Minibinder design against the protocatechuate 3,4-dioxygenase beta subunit

The target was the beta subunit of protocatechuate 3,4-dioxygenase, or possibly one domain of it, from a bacterium of the Terrabacteria group.

Target sequence: MRPTLSVLPAALVTLLALTPGASAQSASTCALTPAETEGPYYTQGAPAKSNLAADTRTGTRLTVTGRVLDAKCQPVRGAVIDLWQADAQGQYDNRGFALRGKVTTDAQGRYTFTTVVPGRYPGRTEHIHVKVTPPGGRTLTTQLYLPNNANNARDRIYEKQMELQNYRLSGTQATANFTFVVAR

Starting binder, 92 residues: MFEKEIEKILEKWKNPETPEEGKEILKEILKKVAEELGIKADIKVWVSKKGLFARIEMSKEDAKRFFKELKRRGIKEDVELEGNVVVVFLSP

Co-folded model of the target and the binder:
Amino acid sequence: MRPTLSVLPAALVTLLALTPGASAQSASTCALTPAETEGPYYTQGAPAKSNLAADTRTGTRLTVTGRVLDAKCQPVRGAVIDLWQADAQGQYDNRGFALRGKVTTDAQGRYTFTTVVPGRYPGRTEHIHVKVTPPGGRTLTTQLYLPNNANNARDRIYEKQMELQNYRLSGTQATANFTFVVAR
Amino acid sequence: MFEKEIEKILEKWKNPETPEEGKEILKEILKKVAEELGIKADIKVWVSKKGLFARIEMSKEDAKRFFKELKRRGIKEDVELEGNVVVVFLSP
Repeated sequence: MRPTLSVLPAALVTLLALTPGASAQSASTCALTPAETEGPYYTQGAPAKSNLAADTRTGTRLTVTGRVLDAKCQPVRGAVIDLWQADAQGQYDNRGFALRGKVTTDAQGRYTFTTVVPGRYPGRTEHIHVKVTPPGGRTLTTQLYLPNNANNARDRIYEKQMELQNYRLSGTQATANFTFVVAR
Repeated sequence: MFEKEIEKILEKWKNPETPEEGKEILKEILKKVAEELGIKADIKVWVSKKGLFARIEMSKEDAKRFFKELKRRGIKEDVELEGNVVVVFLSP
């Protein structure tokens, strides 16, 4: 007897139809990126720009690429990544938008931005501030750090998990990666 | 006096629904120290998950005076002086 509703409800047929979904199998879960303080220098209204250092001539150029994923490791399209940092001398632009800007993730959750390696300022190791807002979701506020930086150990709120990955310096140019994991 | 105010800030930090109160108390304490020393300072205080930060900007000469005064009042281990800036970190 094979009535889908009388003996084996549509739920059982649905379960059998779902079992062959190898592509629907949850391959992994992604741990949420930890939050950290905004600090005192965030300014709202930064422009969309991928080259944060367009008006800055000093410091090592740094290009960061990566993705924004959700807790199921799925790419997050249209996430806004809002960035701010000190210049190579540890000074923030609090009157304009030098070294401040927004980028938005593509259909595969990818982003890139170019900046300079930030200088430290008193009480903190070198860092980049970031807010990541998925469409319709809660903003993650956190900070990125340089790897292999002796100043990190003295910073009270440094998190090794938040170091830039695959950092490679060649002359006055560097590249690095970071993947954010956000809640939807 | 000053030490008791710091204890009050740390007690409010231990009860985390009120770290914003600790922030305001610390800012007012630092303003009073600047007033007592006759110093013009830009004082910023903010909360992190591990404690309170304060950053006090003034002239380089005044920063030395401010730093010495905070140390004299019992904030020794988490006060830094760098150029024209004093940094305070308070944690329980």

The site lay in target loops, around Pro34 to Tyr41, Arg120 to Arg124 and Arg156 to Glu159. The binder faced it with four strands and their connecting loops. All structures and binding effects described here came from computer prediction, and none was measured in a laboratory. Each candidate was made by swapping binder residues in the template, the best design up to that point, and was compared with it.

1. E82D underperformed the starting template in silico. Binder Glu82, on strand 3, had formed a salt bridge with target Arg120 and rested against target Pro122. The shorter Asp kept both and added a hydrogen bond to the backbone of target Gly123. Binder Lys50 and Arg55 also gained contacts, but binder Val87 lost Pro122. Drawing a shorter acid up to Arg120 may have shifted the sheet unfavorably.

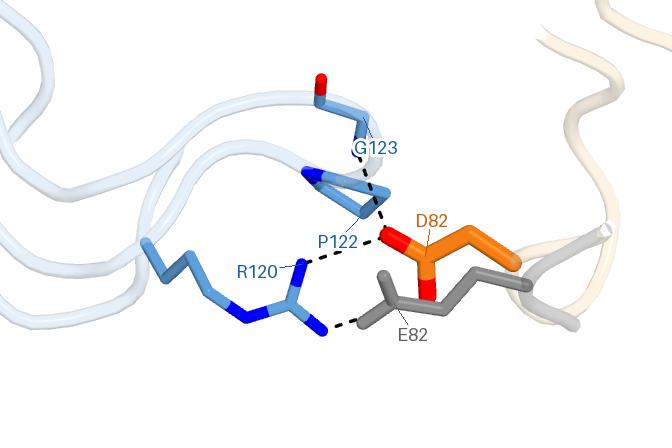
E82D beside target Arg120, Pro122 and Gly123, with the old binder laid onto the new pose, the old side chain in gray, the new one in orange and target residues in blue. In every panel, a dashed line is a polar contact in that particular model; the text counts only contacts that most of the models share.

2. E82I underperformed by a wide margin in silico, and the binder could not be placed reliably. Ile could offer a nonpolar surface to target Pro122 but had no charge to pair with target Arg120. Losing that salt bridge was the likely cost.

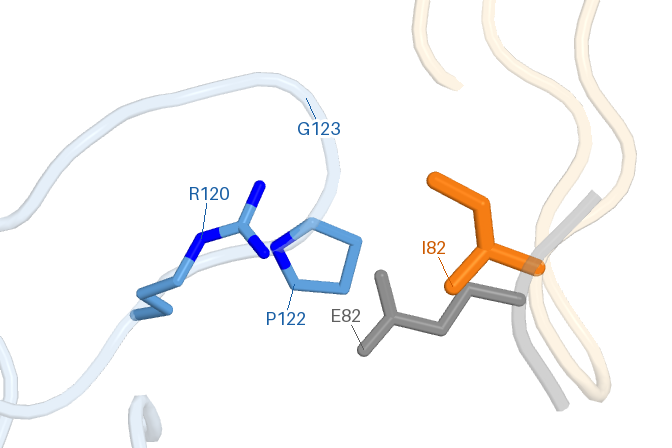
E82I with target Arg120, Pro122 and Gly123.

3. With K44P, the candidate underperformed in silico. Binder Lys44, on strand 1, had lain against target Pro40 and Tyr41, whereas Pro made no lasting contact. Despite some gains elsewhere, binder Phe53 lost target Ile157 and binder Val87 lost target Pro122. Proline lacks both the reach of Lys and a backbone NH, so it probably gave up packing and disturbed the strand.

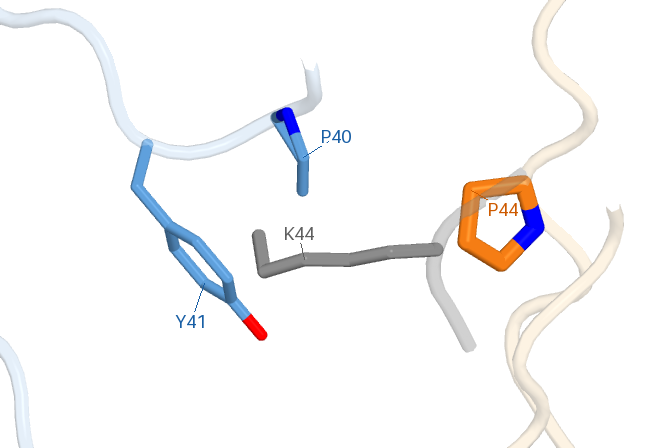
K44P with target Pro40 and Tyr41.

4. F53A, E82R and F89L together underperformed heavily in silico, leaving no dependable pose. In the template, binder Phe53 on strand 2 had covered target Arg124 and Ile157, and binder Phe89 on strand 4 had leaned on target Arg156. Both became smaller, while binder position 82 now presented a positive charge to target Arg120. Lost packing and repulsion were both plausible causes.

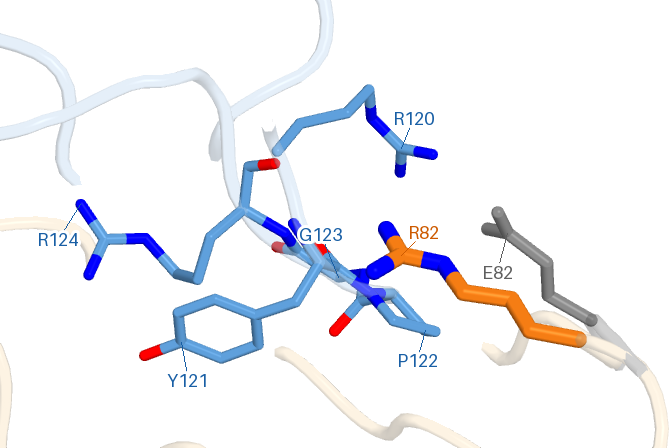
E82R, laid onto the earlier design's pose, with target Arg120 through Arg124.

5. W46H underperformed in silico. Like the Trp it replaced on binder strand 1, His lay over target Gly39 and Pro40. Binder Ser48 gained a hydrogen bond to target Glu36, and binder Lys50 added contacts with target Tyr158 and Glu159, while binder Val87 slipped off target Pro122. The smaller, more polar ring probably covered the Gly-Pro surface less well than the broad indole.

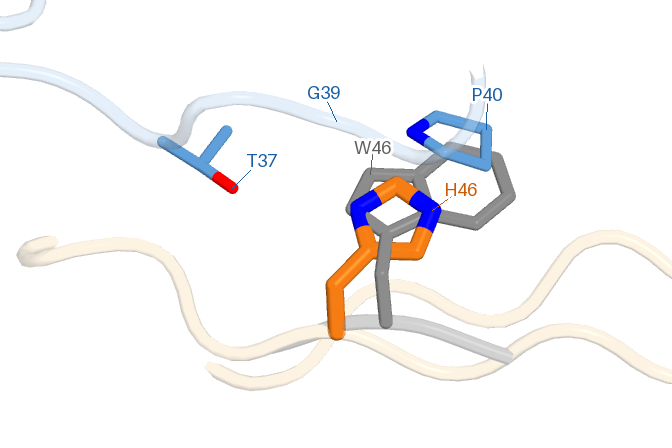
W46H with target Thr37, Gly39 and Pro40.

6. The swap F53E underperformed severely in silico, and the binder's position became uncertain. Binder Phe53 had touched target Arg124 and Ile157. An acid might have paired with the arginine, but it also put a charge against the nonpolar Ile157. The result suggested that hydrophobic contact mattered more here than matching the nearby charge.

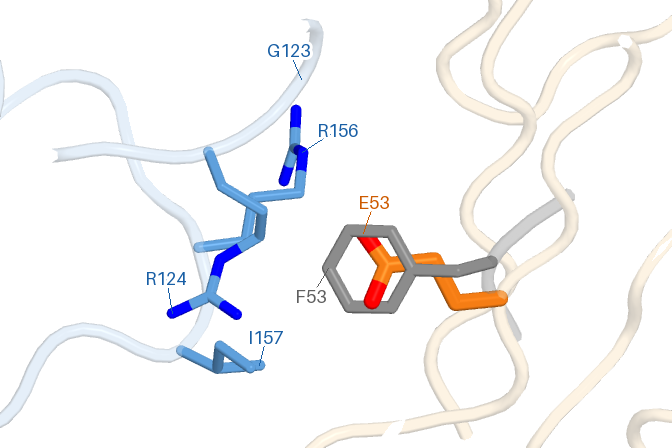
F53E with target Gly123, Arg124, Arg156 and Ile157.

7. Combining K50V, F53Y and V87T gave a candidate that underperformed in silico and had no trustworthy pose. Binder Lys50, in a loop, had hydrogen-bonded to the backbone of target Arg156, touched Ile157 and formed a salt bridge with Glu159. Val could supply neither polar interaction. The other swaps put hydroxyls at binder position 53, by target Ile157, and at 87 on strand 4, by target Pro122 and Gly123. Their separate effects were unknown.

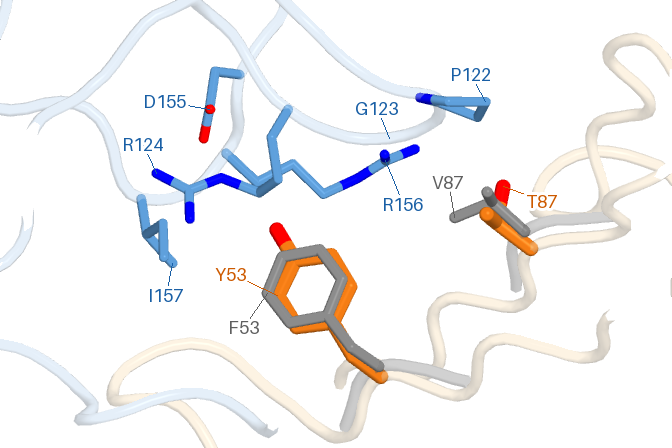
F53Y and V87T with target Pro122, Gly123, Arg124, Asp155, Arg156 and Ile157.

8. F53L, E80V and E82L underperformed sharply in silico, with no reliable placement. Binder position 53 stayed hydrophobic but shrank, and strand 3 lost two acids. Binder Glu80 had only grazed target Gly123 and Arg156, whereas binder Glu82 had paired with target Arg120. Given candidate 2, removing Glu82 could have been enough, although this combination did not isolate it.

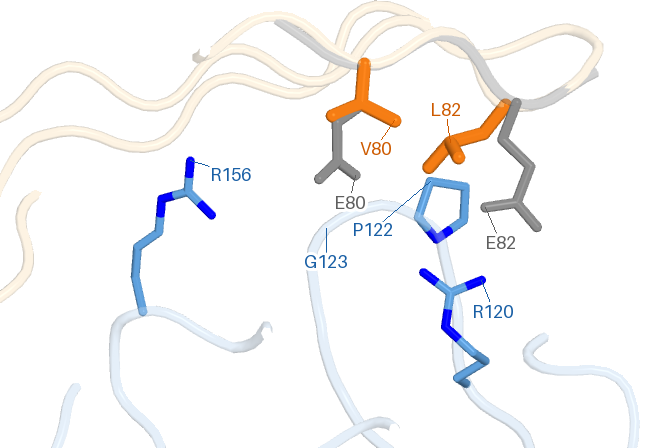
E82L and E80V, laid onto the earlier design's pose, with target Arg120, Pro122, Gly123 and Arg156.

9. The candidate carrying V47I, E57F and V87E greatly underperformed in silico and found no convincing pose. Binder Val47, on strand 1, had bonded to target Thr37 through its backbone, which Ile could in principle also do. Binder Glu57, on strand 2, had made no regular target contact. A charge at binder position 87, against target Pro122 and Gly123, seemed the likeliest problem, though any of the swaps could have contributed.

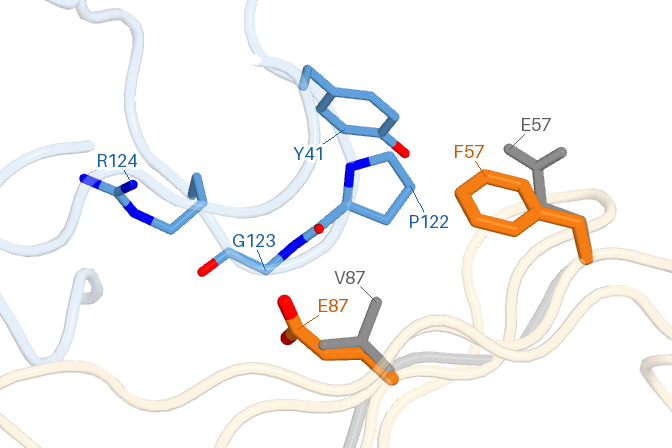
V87E and E57F, laid onto the earlier design's pose, with target Tyr41, Pro122, Gly123 and Arg124.

10. K50L, E77P and E80Q underperformed by a large margin in silico, and the complex could not be modelled with confidence. Leu removed the amine with which binder Lys50 had reached target Glu159 and the Arg156 backbone. Binder Glu77, in a loop, and Glu80 had only brushed Arg156. Replacing them still reduced the negative charge near that arginine, and Pro may have constrained the loop, so the cause remained open.

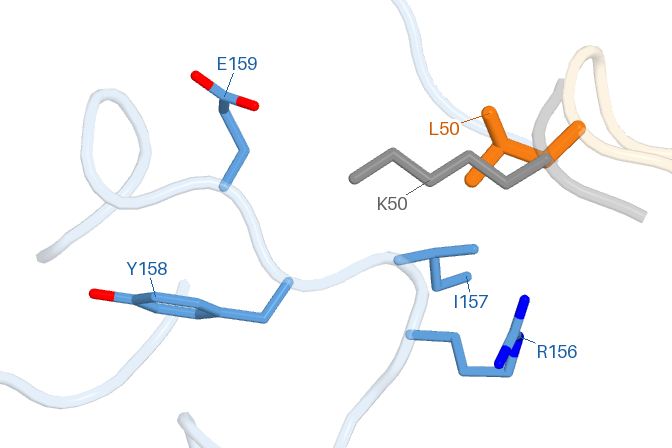
K50L with target Arg156, Ile157, Tyr158 and Glu159.

11. A candidate with E77D, D78Q and V87N underperformed in silico, and its pose was uncertain. The first swap shortened a peripheral acid. The second neutralized binder Asp78, a loop residue that had formed a salt bridge with target Arg156, and the third set a polar amide against target Pro122 and Gly123. Either of the last two could have mattered.

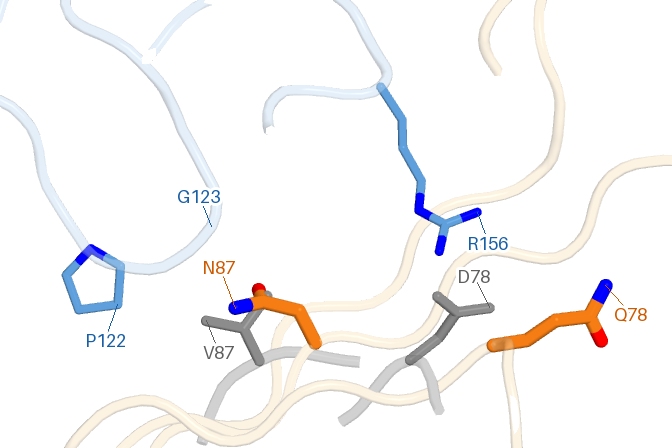
V87N and D78Q with target Pro122, Gly123 and Arg156.

12. S48G, on its own, underperformed drastically in silico and left the binder without a settled pose. Binder Ser48, on strand 1, had touched target Thr37, and its neighbors Val47 and Lys49 had hydrogen-bonded to target Thr37 and the Ala35 backbone. Gly removed the side chain and probably made this stretch too flexible to hold those bonds.

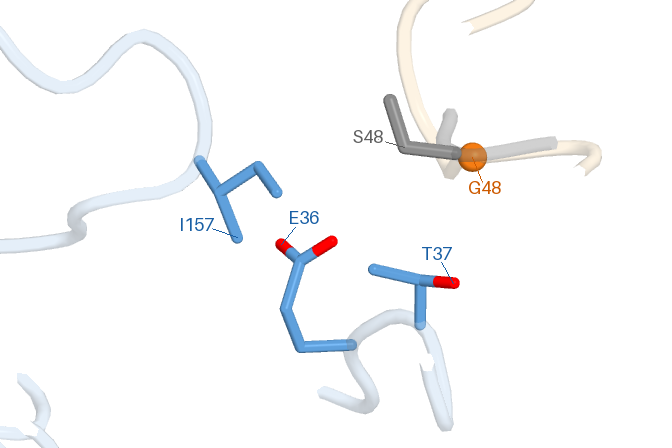
S48G with target Glu36, Thr37 and Ile157.

13. E7K, K27E and F53L outperformed the template in silico, and all three were carried forward. Binder positions 7 and 27, on helices 1 and 2, stayed clear of the target before and after. Binder Leu53 kept target Ile157 but gave up Arg124. Binder Trp46 gained target Thr37 and binder Lys50 gained a hydrogen bond to the target Tyr158 backbone, while the salt bridge from binder Asp78 to target Arg156 was lost. A smaller hydrophobic residue may have let the sheet settle better, but the helix swaps could also have helped. Leu53 was evidently tolerated, which pointed to the lost acids in candidate 8.

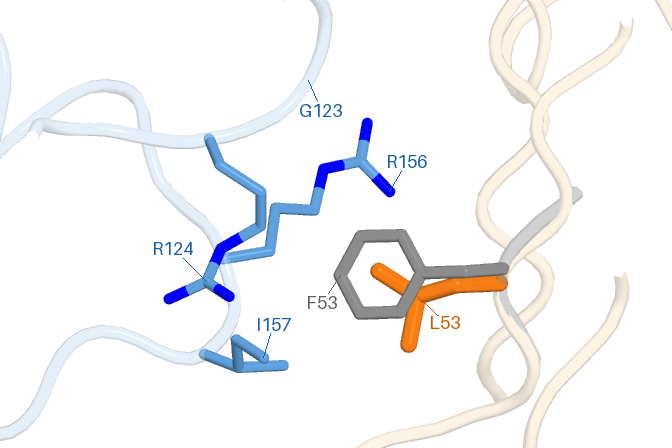
F53L with target Gly123, Arg124, Arg156 and Ile157.

14. Repeated on the new template, E82D underperformed strongly in silico. Binder Asp82 retained the salt bridge to target Arg120 and the contact with target Pro122, so the contacts did not explain the drop. Together with candidate 1, this suggested that the length of Glu mattered as well as its charge.

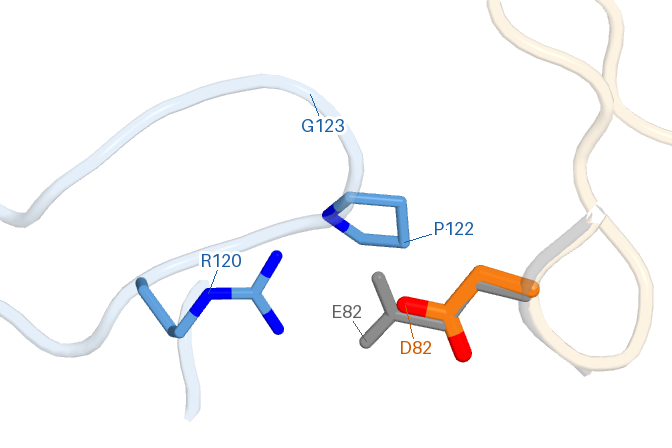
E82D with target Arg120, Pro122 and Gly123.

15. V85T outperformed the template in silico and was adopted, joining the swaps from candidate 13. On binder strand 4, Thr rested against target Pro122 as Val had, and binder Arg55 gained contact with target Tyr121. Thr has nearly the same branched shape as Val, so it probably preserved the fit while its hydroxyl suited a partly exposed position. No hydrogen bond from Thr85 to the target was seen.

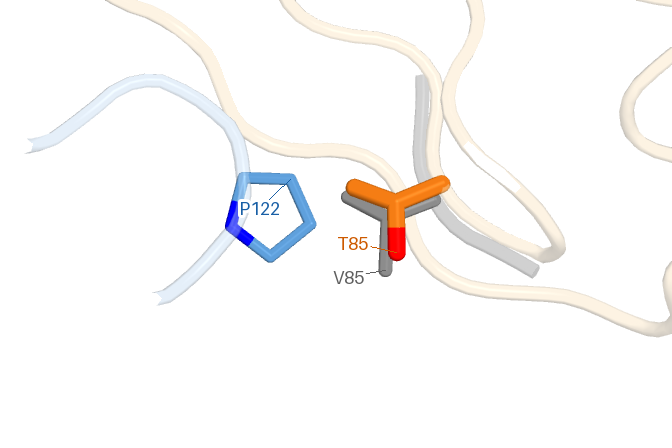
V85T with target Pro122.

16. With E82Y, the candidate underperformed substantially in silico. The ring of binder Tyr82 lay against target Pro122 and Gly123, but the salt bridge to target Arg120 disappeared. The extra packing apparently could not replace the charge pair, consistent with the other uncharged residues tried here.

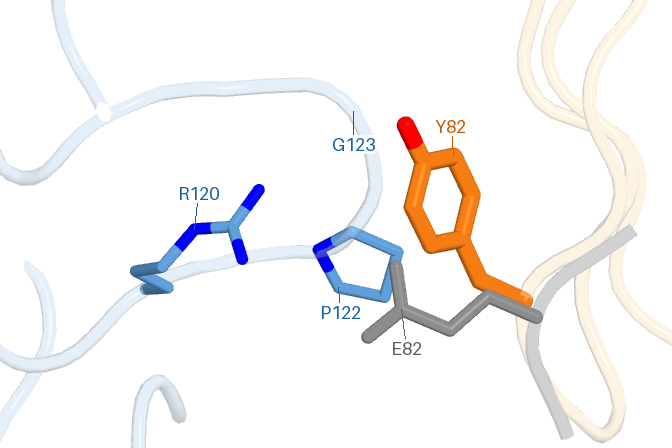
E82Y with target Arg120, Pro122 and Gly123.

17. T85Y underperformed in silico. Binder Tyr85 still touched target Pro122 and gained no new partner, so the contacts offered little explanation. Since Thr had done better than both Val and Tyr, the position appeared to suit a compact side chain with some polarity.

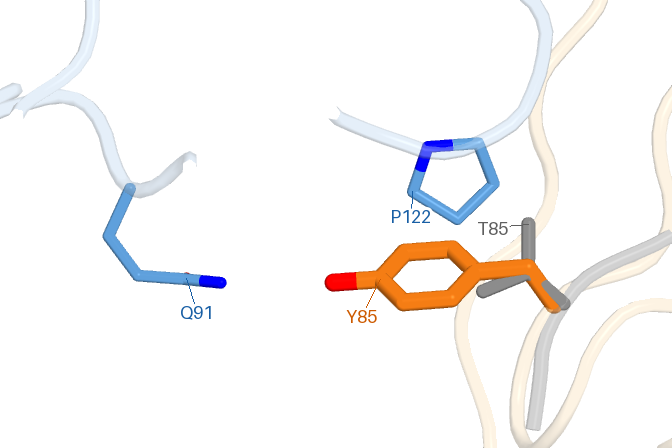
T85Y with target Gln91 and Pro122.

The best design overall was candidate 15, carrying E7K, K27E, F53L and V85T. It far outperformed the starting binder in silico, and its interface was predicted with confidence. In its final model, binder Asp78 was again paired with target Arg156, and binder Lys49 joined Lys50 in salt bridges to target Glu159.

Final sequence: MFEKEIKKILEKWKNPETPEEGKEILEEILKKVAEELGIKADIKVWVSKKGLLARIEMSKEDAKRFFKELKRRGIKEDVELEGNTVVVFLSP

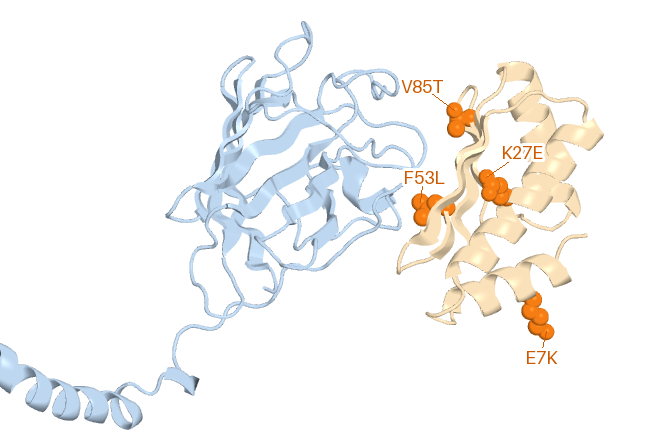
The whole final complex, with the target in pale blue, the binder in pale orange and side chains that differ from the start as orange spheres.

The predictions favored a binder sheet that laid nonpolar surfaces over the target's loops and paired with the surrounding charges. The clearest preference was for Glu at binder position 82, facing target Arg120, where every replacement underperformed, even Asp. Strand 1 did best with a long Lys44 against target Pro40 and Tyr41, a broad Trp46 over Thr37, Gly39 and Pro40, and Ser48 beside Thr37. Binder position 53 suited a hydrophobic residue against target Ile157, Leu in the best design, and position 85 suited a compact Thr against target Pro122.

Binder Lys50 near target Glu159, Asp78 and Phe89 near Arg156, and Val87 over Pro122 and Gly123 also appeared worth keeping, although they were changed only in combinations. The hydrogen bonds from binder Val47, Lys49 and Arg55 to target Thr37, Ala35 and Tyr41 were present at both start and finish. The predictions argued against Pro at binder position 44, a smaller polar ring at 46, Gly at 48, an acid at 53, a bulky ring at 85 and any shortening or neutralizing of Glu82.